Biochemist: How does a small protein grip a site where small and greasy side chains lie among charges and exposed backbone? That is the problem posed by a helix and its neighbouring loops on the urease accessory protein UreE from a Nitrospinota bacterium.

The target sequence is: MMIVVEEIRGKLSGNETRRVERVSLGWEDRLRSRQRVKSDCGTEIGIALPTGGVLREGDILFEDEERVVAVFAIDEDVLALHADSGAELARITYQVGNRHAPVSIGEGRVLTPYDSVIEEYFRKKNVRCERTREPFTHDFGAFHSHRH

The starting minibinder, 75 residues long, is: SIEEWVRIVADIVREEGNFGGPIPAFVAFLVSQGIDLSDPKVVEKVLKELKKLLPGLTEKEMEDFRKSAKLYYSQ

Modelled complex:
């Protein structure tokens, strides 16, 4: 019988002493409220969150006296767009969002999954671009505008 | 300040001619700068300041902003 998760009840703490099993997911998979996943130890888990539910780094999927099974974000291929001012940060955020690309807004930079077309656009605008590998989380989930 | 960040958003809208499409991006940006858009009073203050700087802001766009702010905190 596969473990079924209908709600996230806790976060993995830095004090955890039990064995930790890792379910390593990319950012798009973490947005899927219904999916089947497998831990690094082979534990099979059915995710069945309410529609719109998301998985986050450290979410506990299952635990008992011996182990904790938790979500971990993988390193992904990302484009970092550096800003020297709040106004520049806002403009970069606008342009990435206007292309319907996901964003992560940090101090002095915007991250988006690597896209050579987006990189070329910003390089032509003299924005400092860096291609790197690190976890990515979309700041506002699926990007939806209300169109009627 | 709220006024400072709203002015930056308004300047972008004037340059680009589009507020409605990038509303989720503007919400995320304002929150990233420490503006608490979970408080409806703050949302209305932001919209009031935006309307001063962008007189053509429509009631639909203002309502879409309110909805986007609520959605931001539901995830």
């Amino acid at each position: 019988m596969m473990i079924v998760v209908e709600e996230i009840r806790g976060k993995l703490s830095g004090n955890e002493t039990r064995r930790v099993e890792r379910v390593s997911l990319g950012w798009e998979d973490r947005l899927r409220s219904r999916q089947r996943v497998k831990s690094d130890c082979g534990t099979e888990i059915g995710i069945a969150l309410p529609t719109g539910g998301v998985l986050r780094e450290g979410d506990i999927l299952f635990e008992d006296e011996e182990r904790v099974v938790a979500v971990f974000a993988i390193d992904e291929d990302v484009l970092a767009l550096h800003a020297d001012s709040g106004a520049e940060l806002a403009r970069i955020t606008y342009q990435v969002g206007n292309r319907h690309a996901p964003v992560s807004i940090g101090e002095g930079r915007v991250l988006t999954p690597y896209d050579s077309v987006i990189e070329e656009y910003f390089r032509k605008k003299n924005v400092r671009c860096e291609r790197t590998r690190e976890p990515f989380t979309h700041d506002f989930g699926a990007f939806h505008s209300h169109r009627h | 300040s709220i006024e400072e960040w709203v002015r930056i958003v308004a300047d972008i809208v004037r340059e680009e001619g589009n507020f409605g499409g990038p509303i989720p991006a503007f919400v995320a940006f304002l929150v990233s700068q420490g503006i608490d858009l979970s408080d409806p009073k703050v949302v209305e203050k932001v919209l009031k300041e935006l309307k001063k700087l962008l007189p053509g802001l429509t009631e639909k766009e203002m309502e879409d902003f309110r909805k986007s702010a609520k959605l931001y905190y539901s995830q």

Structural biologist: The structures and effects here all come from modelling, and none has been checked by experiment. The binder's first two helices cover the target helix from G86 to Q95, while binder P24, A28 and Y72 meet the target loop around F140. Each binder mutant is compared with the reference, the best design so far, initially the starting sequence.

Biochemist: What do K60E and D64E do?

Structural biologist: Both positions lie in helix 4, with no lasting target contact. The mutant is predicted to be neutral and is not kept. Neither glutamate engages the target, which probably explains why even a charge reversal is tolerated.

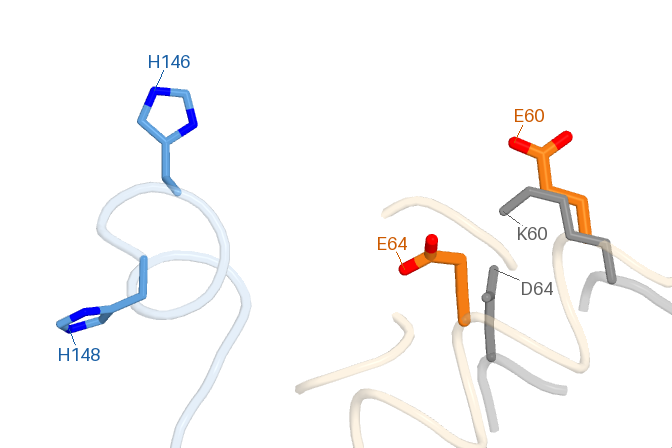
K60E and D64E with target H146 and H148; old side chains are gray, new ones orange and target residues blue. Dashes in these pictures mark polar contacts in a single prediction; the discussion ignores those that don't recur across predictions.

Biochemist: What about E15M with G21L?

Structural biologist: E15, in helix 1, forms a salt bridge with target R91, while loop residue G21 has no regular partner. The pair is predicted to impair binding. Neither replacement holds a contact. Losing the charge pair is a plausible cause, though the loop may also need glycine's flexibility.

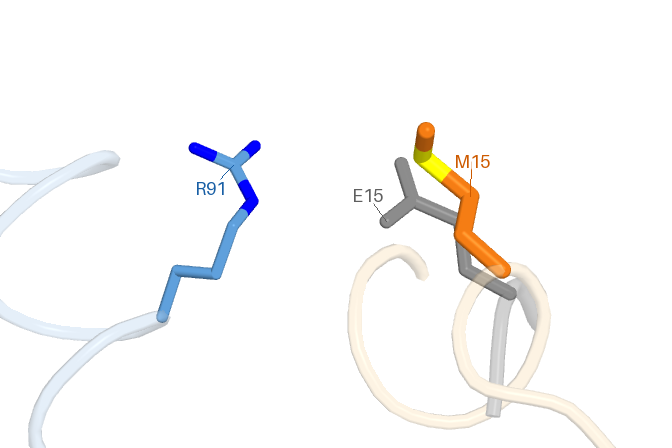
E15M with target R91.

Biochemist: And P24G with A25R?

Structural biologist: In helix 2, P24 rests against target F140 and F143, and A25 against target T93. This mutant scores far below the reference. The glycine only grazes the target, the arginine lies against target G97 and A142, and binder A28 and Y72 lose target F140. Poorer packing around that ring may be responsible.

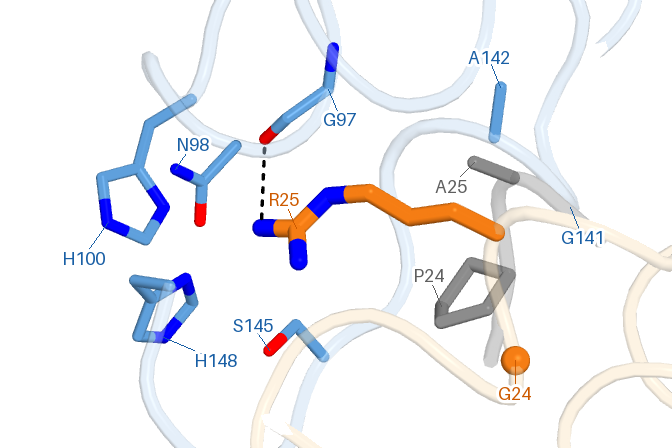
P24G and A25R with target G97, G141 and A142.

Biochemist: How do P24K and F29Y fare?

Structural biologist: P24 touches those two phenylalanines, and F29, further along helix 2, covers target L89 and A90. The mutant scores about level with the reference, which stays. The lysine retains target F140, and the tyrosine preserves the ring's contacts while hydrogen bonding to the backbone of target G86. Binder V27 and L71 replace A28 against target F140, so gains and losses may cancel.

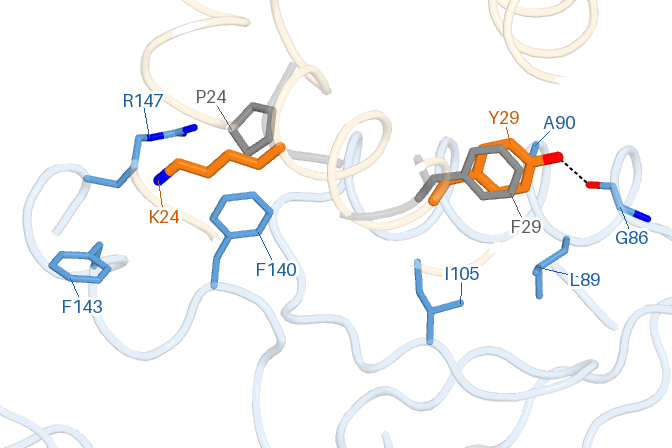
P24K and F29Y with target G86, L89, A90, F140 and F143.

Biochemist: What happens with D11E and A25V?

Structural biologist: D11, in helix 1, has no persistent contact, and A25 sits on target T93. The pair is predicted to be neutral and is set aside. The glutamate forms a salt bridge with target R91 and the valine adds target A142, but binder P24 and A28 lose target F140, perhaps offsetting both additions.

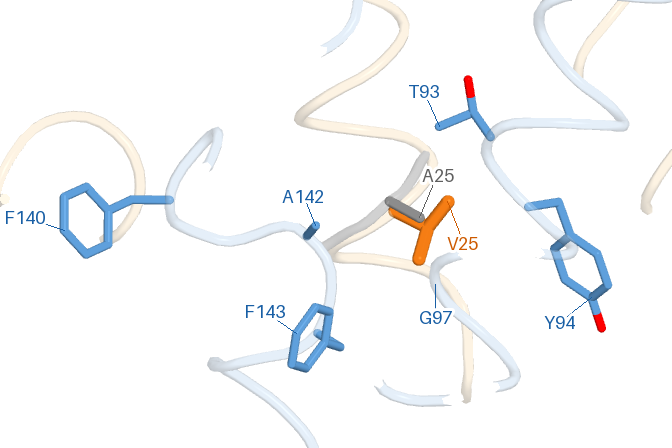
A25V with target T93, F140 and A142.

Biochemist: And P24Y with D39N?

Structural biologist: P24 again starts against target F140 and F143, while D39 is in a loop with no stable contact. This mutant is predicted to improve binding and becomes the reference. The tyrosine packs against target G97 and F140 and hydrogen bonds to the backbone of target G97 and A101. Binder V27 and F29 also gain contacts. Since binder N39 remains unengaged, the tyrosine is the likelier contributor, offering a ring for nonpolar surface and a hydroxyl for exposed backbone, but the mutations are not separated.

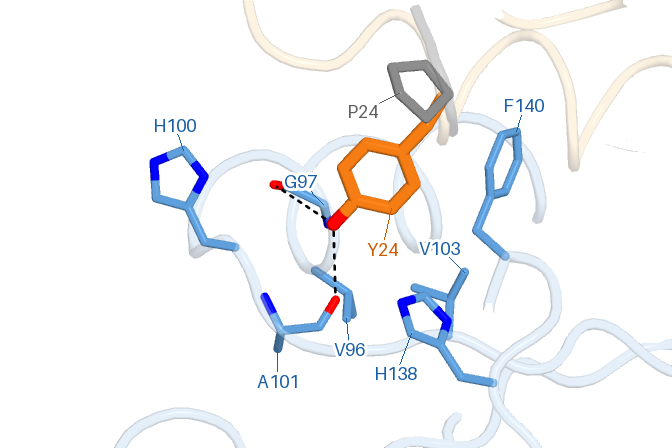
P24Y with target G97, H100, A101 and F140.

Biochemist: On that background, what do E16M and N18Y do?

Structural biologist: E16, in helix 1, leans on target Y94, and loop residue N18 brushes target Y94 and N98. The mutant scores below the reference. The methionine contacts target Y94 and Q95, and the tyrosine hydrogen bonds to target N98. These contacts do not explain the decline.

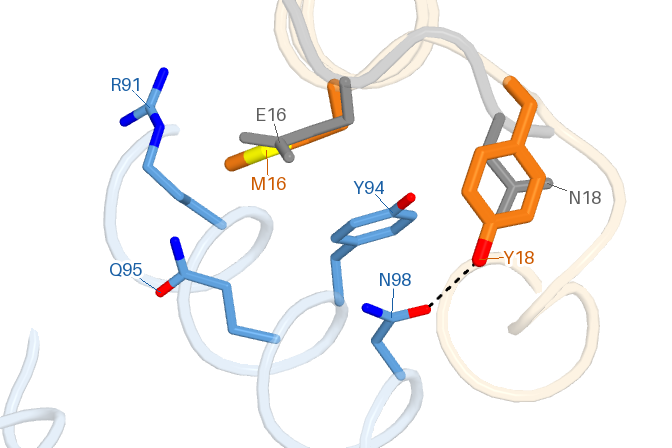
E16M and N18Y with target Y94, Q95 and N98.

Biochemist: What about E15D and S74A?

Structural biologist: E15 pairs with target R91, and S74, near the binder's end, has no settled contact. The mutations are predicted to be neutral and are not retained. Aspartate keeps the salt bridge and alanine stays uninvolved, suggesting that charge matters more than length at position 15.

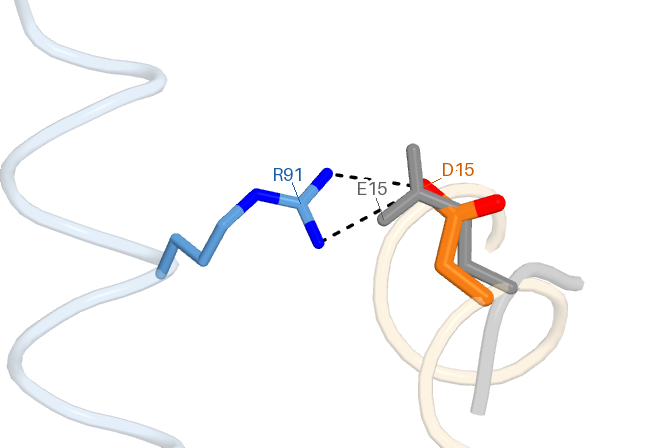
E15D with target R91.

Biochemist: And I12S with F29H?

Structural biologist: I12, in helix 1, lies across target A90, R91 and Y94, while F29 now covers target G86, L89 and A90. The pair is predicted to be strongly deleterious. No reliable bound arrangement emerges, so new contacts cannot be assigned. Making both side chains polar probably undermines the hydrophobic patch around target A90.

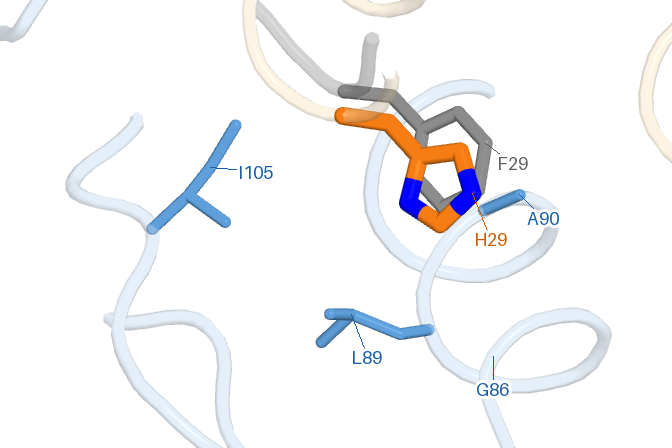
F29H with target G86, L89, A90 and I105.

Biochemist: How about D11E with F29R?

Structural biologist: D11 only skims target R91, and F29 occupies that same patch. The mutant scores far below the reference, again without a trustworthy placement. D11E appeared earlier in a neutral pair, so suspicion falls on the arginine, whose charge would be costly to bury there.

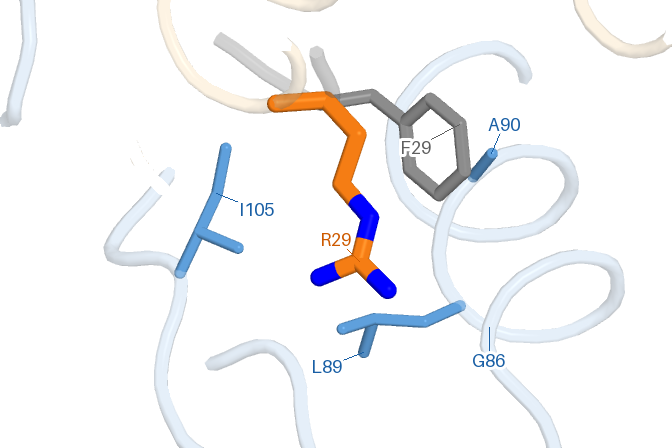
F29R with target G86, L89, A90 and I105.

Biochemist: What do F26L and Q75P do?

Structural biologist: F26, in helix 2, contacts target Y94, and the terminal Q75 lightly touches target R56 and A142. The pair is predicted to be beneficial and is carried forward as the reference. Leucine keeps target Y94, while proline just reaches target G52 and V54. Binder E16 and N18 gain hydrogen bonds to target Q95 and Y94 respectively, and binder P22 gains target G97, although F29 loses target G86. The smaller leucine may let its neighbours settle closer, and proline may restrain the tail.

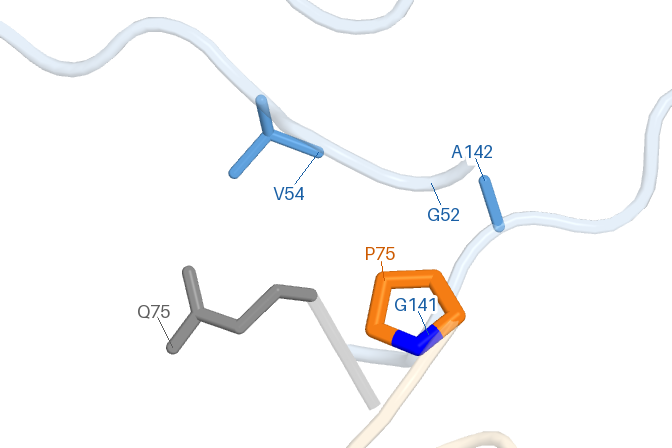
Q75P with target G52, V54, G141 and A142, the old binder overlaid on the new pose.

Biochemist: And P22Q with Y24P?

Structural biologist: P22, in the loop before helix 2, rests on target Y94, G97 and N98. Binder Y24 now nestles among target G97, H100, H138, F140 and F143, bonding to the backbone of target A101. The mutations are predicted to impair binding severely. Glutamine hydrogen bonds to target N98, but the restored proline contacts only target A142. Emptying the tyrosine's pocket probably contributes, though either mutation could be costly.

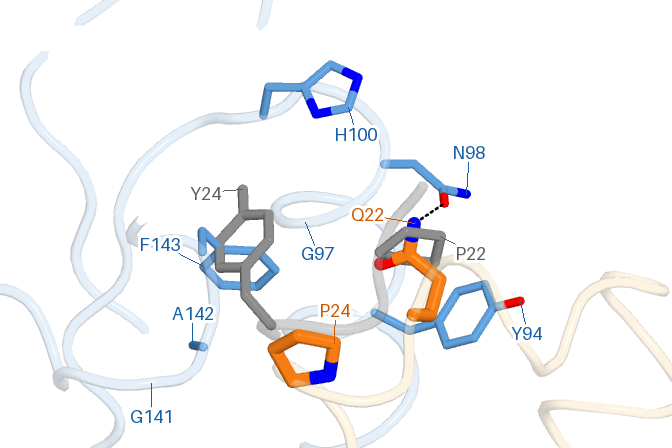
P22Q and Y24P with target Y94, G97, N98, H100 and A142.

Biochemist: What if P22Q comes with P75Q?

Structural biologist: P22 has those same partners, and P75 makes glancing contact with target G52 and V54. This mutant scores far below the reference. Binder Q22 keeps its neighbours and bonds to the backbone of target N98, while Q75 bonds through its backbone to target R56. However, binder N18, F29 and Y72 lose target N98, T93 and D139 respectively. With Y24 still present, this suggests that at least one proline helps hold a useful shape.

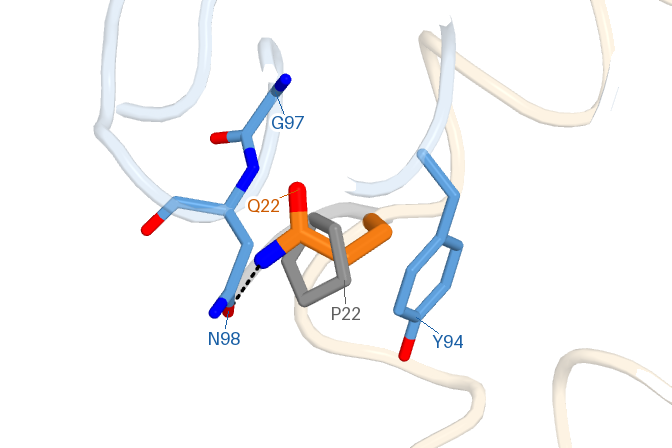
P22Q with target Y94, G97 and N98.

Biochemist: How do A28K and Y72V fare?

Structural biologist: A28, in helix 2, scarcely reaches target V103, I105 and D139. Y72, in helix 4, lies against target D139 and F140 and shares a backbone hydrogen bond with target G141. The pair is predicted to be deleterious. Lysine contacts target V103 and bonds to its backbone, but valine has no lasting contact. Losing that hold on the target loop probably outweighs the gain.

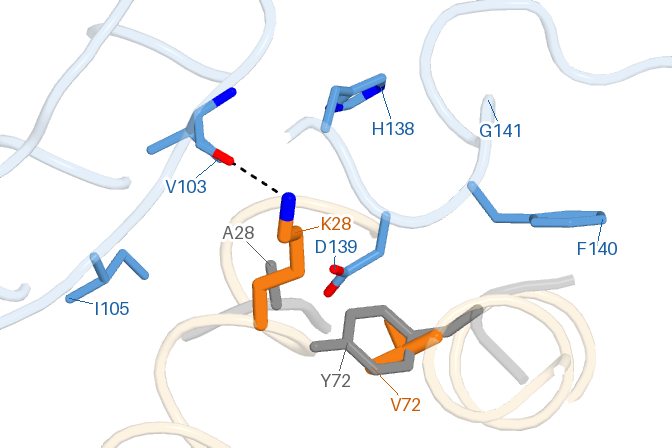
A28K and Y72V with target V103, I105, D139, F140 and G141.

Biochemist: What about Y24P with F29W?

Structural biologist: Y24 fills its pocket, and F29 covers target L89, A90 and T93. The mutant scores far below the reference. Proline retains only target F140. Tryptophan keeps the phenylalanine's partners, but binder W5 loses target G86 and binder P22 loses target G97. A vacated pocket and a bulkier ring could both disturb the fit.

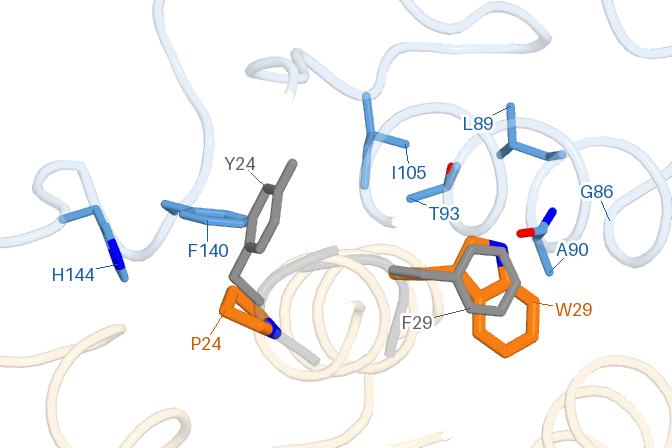
Y24P and F29W with target G86, L89, A90, T93 and F140.

Biochemist: And F29W with P75Q?

Structural biologist: F29 starts on the same helical patch, with P75 lightly against target G52 and V54. The pair is predicted to impair binding greatly. Tryptophan bonds to the backbone of target G86 but gives up target T93, and binder W5 again loses its contact. Glutamine hydrogen bonds to target R56, D139, G141 and A142. Those bonds apparently cannot compensate for an oversized ring, a looser tail, or both.

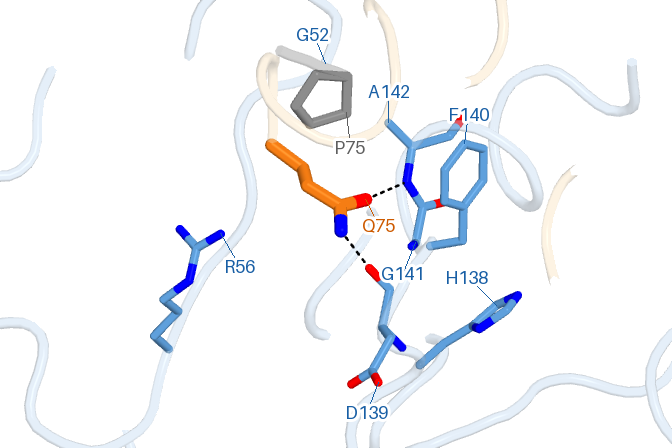
P75Q with target R56, D139, G141 and A142, the old binder overlaid on the new pose.

Biochemist: What happens when P22Q and F29W are combined?

Structural biologist: Both original residues sit on the target helix, P22 around target G97 and F29 around target A90. The combination is predicted to be strongly deleterious. There is no dependable model of the complex to interpret, but disturbing both ends of the contact surface is a reasonable explanation.

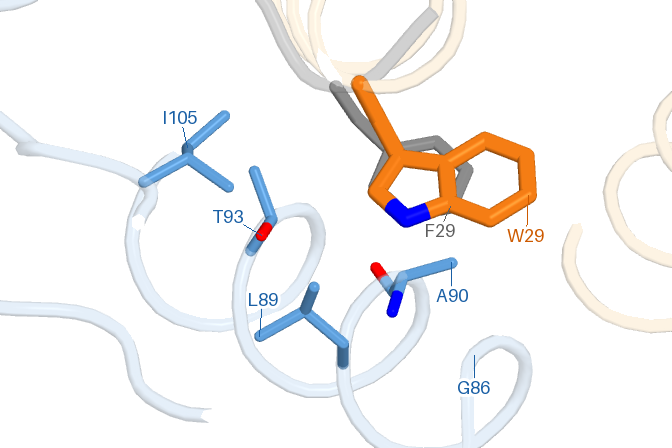
F29W with target G86, L89, A90 and T93.

Biochemist: And P22I with Y72R?

Structural biologist: P22 contacts target Y94, G97 and N98, and Y72 holds target D139 through G141. The mutant scores far below the reference. Isoleucine keeps the proline's partners. Arginine still contacts target D139 and F140, but bonds to the backbone of D139 instead of G141, and binder E16 loses its bond to target Q95. Such modest changes explain little, so proline's rigidity or tyrosine's flat ring may be what is missing.

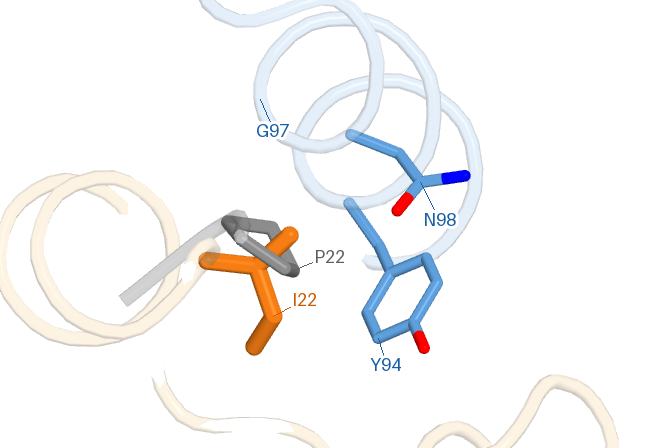
P22I with target Y94, G97 and N98.

Biochemist: Which design comes out best overall?

Structural biologist: The one carrying P24Y, F26L, D39N and Q75P. It scores far above the starting design, and its interface is predicted with confidence.

Its sequence is: SIEEWVRIVADIVREEGNFGGPIYALVAFLVSQGIDLSNPKVVEKVLKELKKLLPGLTEKEMEDFRKSAKLYYSP

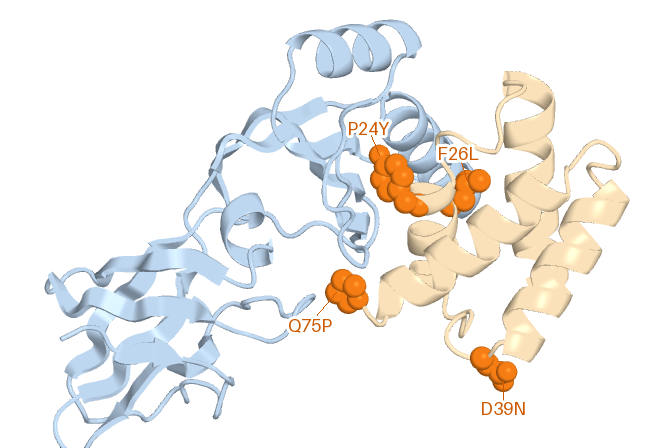
The whole final complex, with the target pale blue, the binder pale orange and side chains that differ from the start as orange spheres.

Biochemist: So what does this target want from a binder?

Structural biologist: The predictions favor a hydrophobic face along the target helix, supplied by binder W5, I8, I12, A25, L26 and F29. Position 29 appears to suit phenylalanine or tyrosine, and position 25 alanine or valine. At the edge, an acid at binder position 15 pairs with target R91, while binder E16 and N18 hydrogen bond to target Q95 and N98.

They also favor tyrosine at binder position 24, combining aromatic packing with a bond to target backbone, another at 72 against the target's F140 loop, and prolines at 22 and 75.

They argue against histidine, arginine or tryptophan at 29, serine at 12, arginine at 25, and giving up either tyrosine. Because the mutations come in pairs, each individual preference is an inference. Overall, the predictions favor preserving the nonpolar fit, since several mutants gain hydrogen bonds and still score below the reference.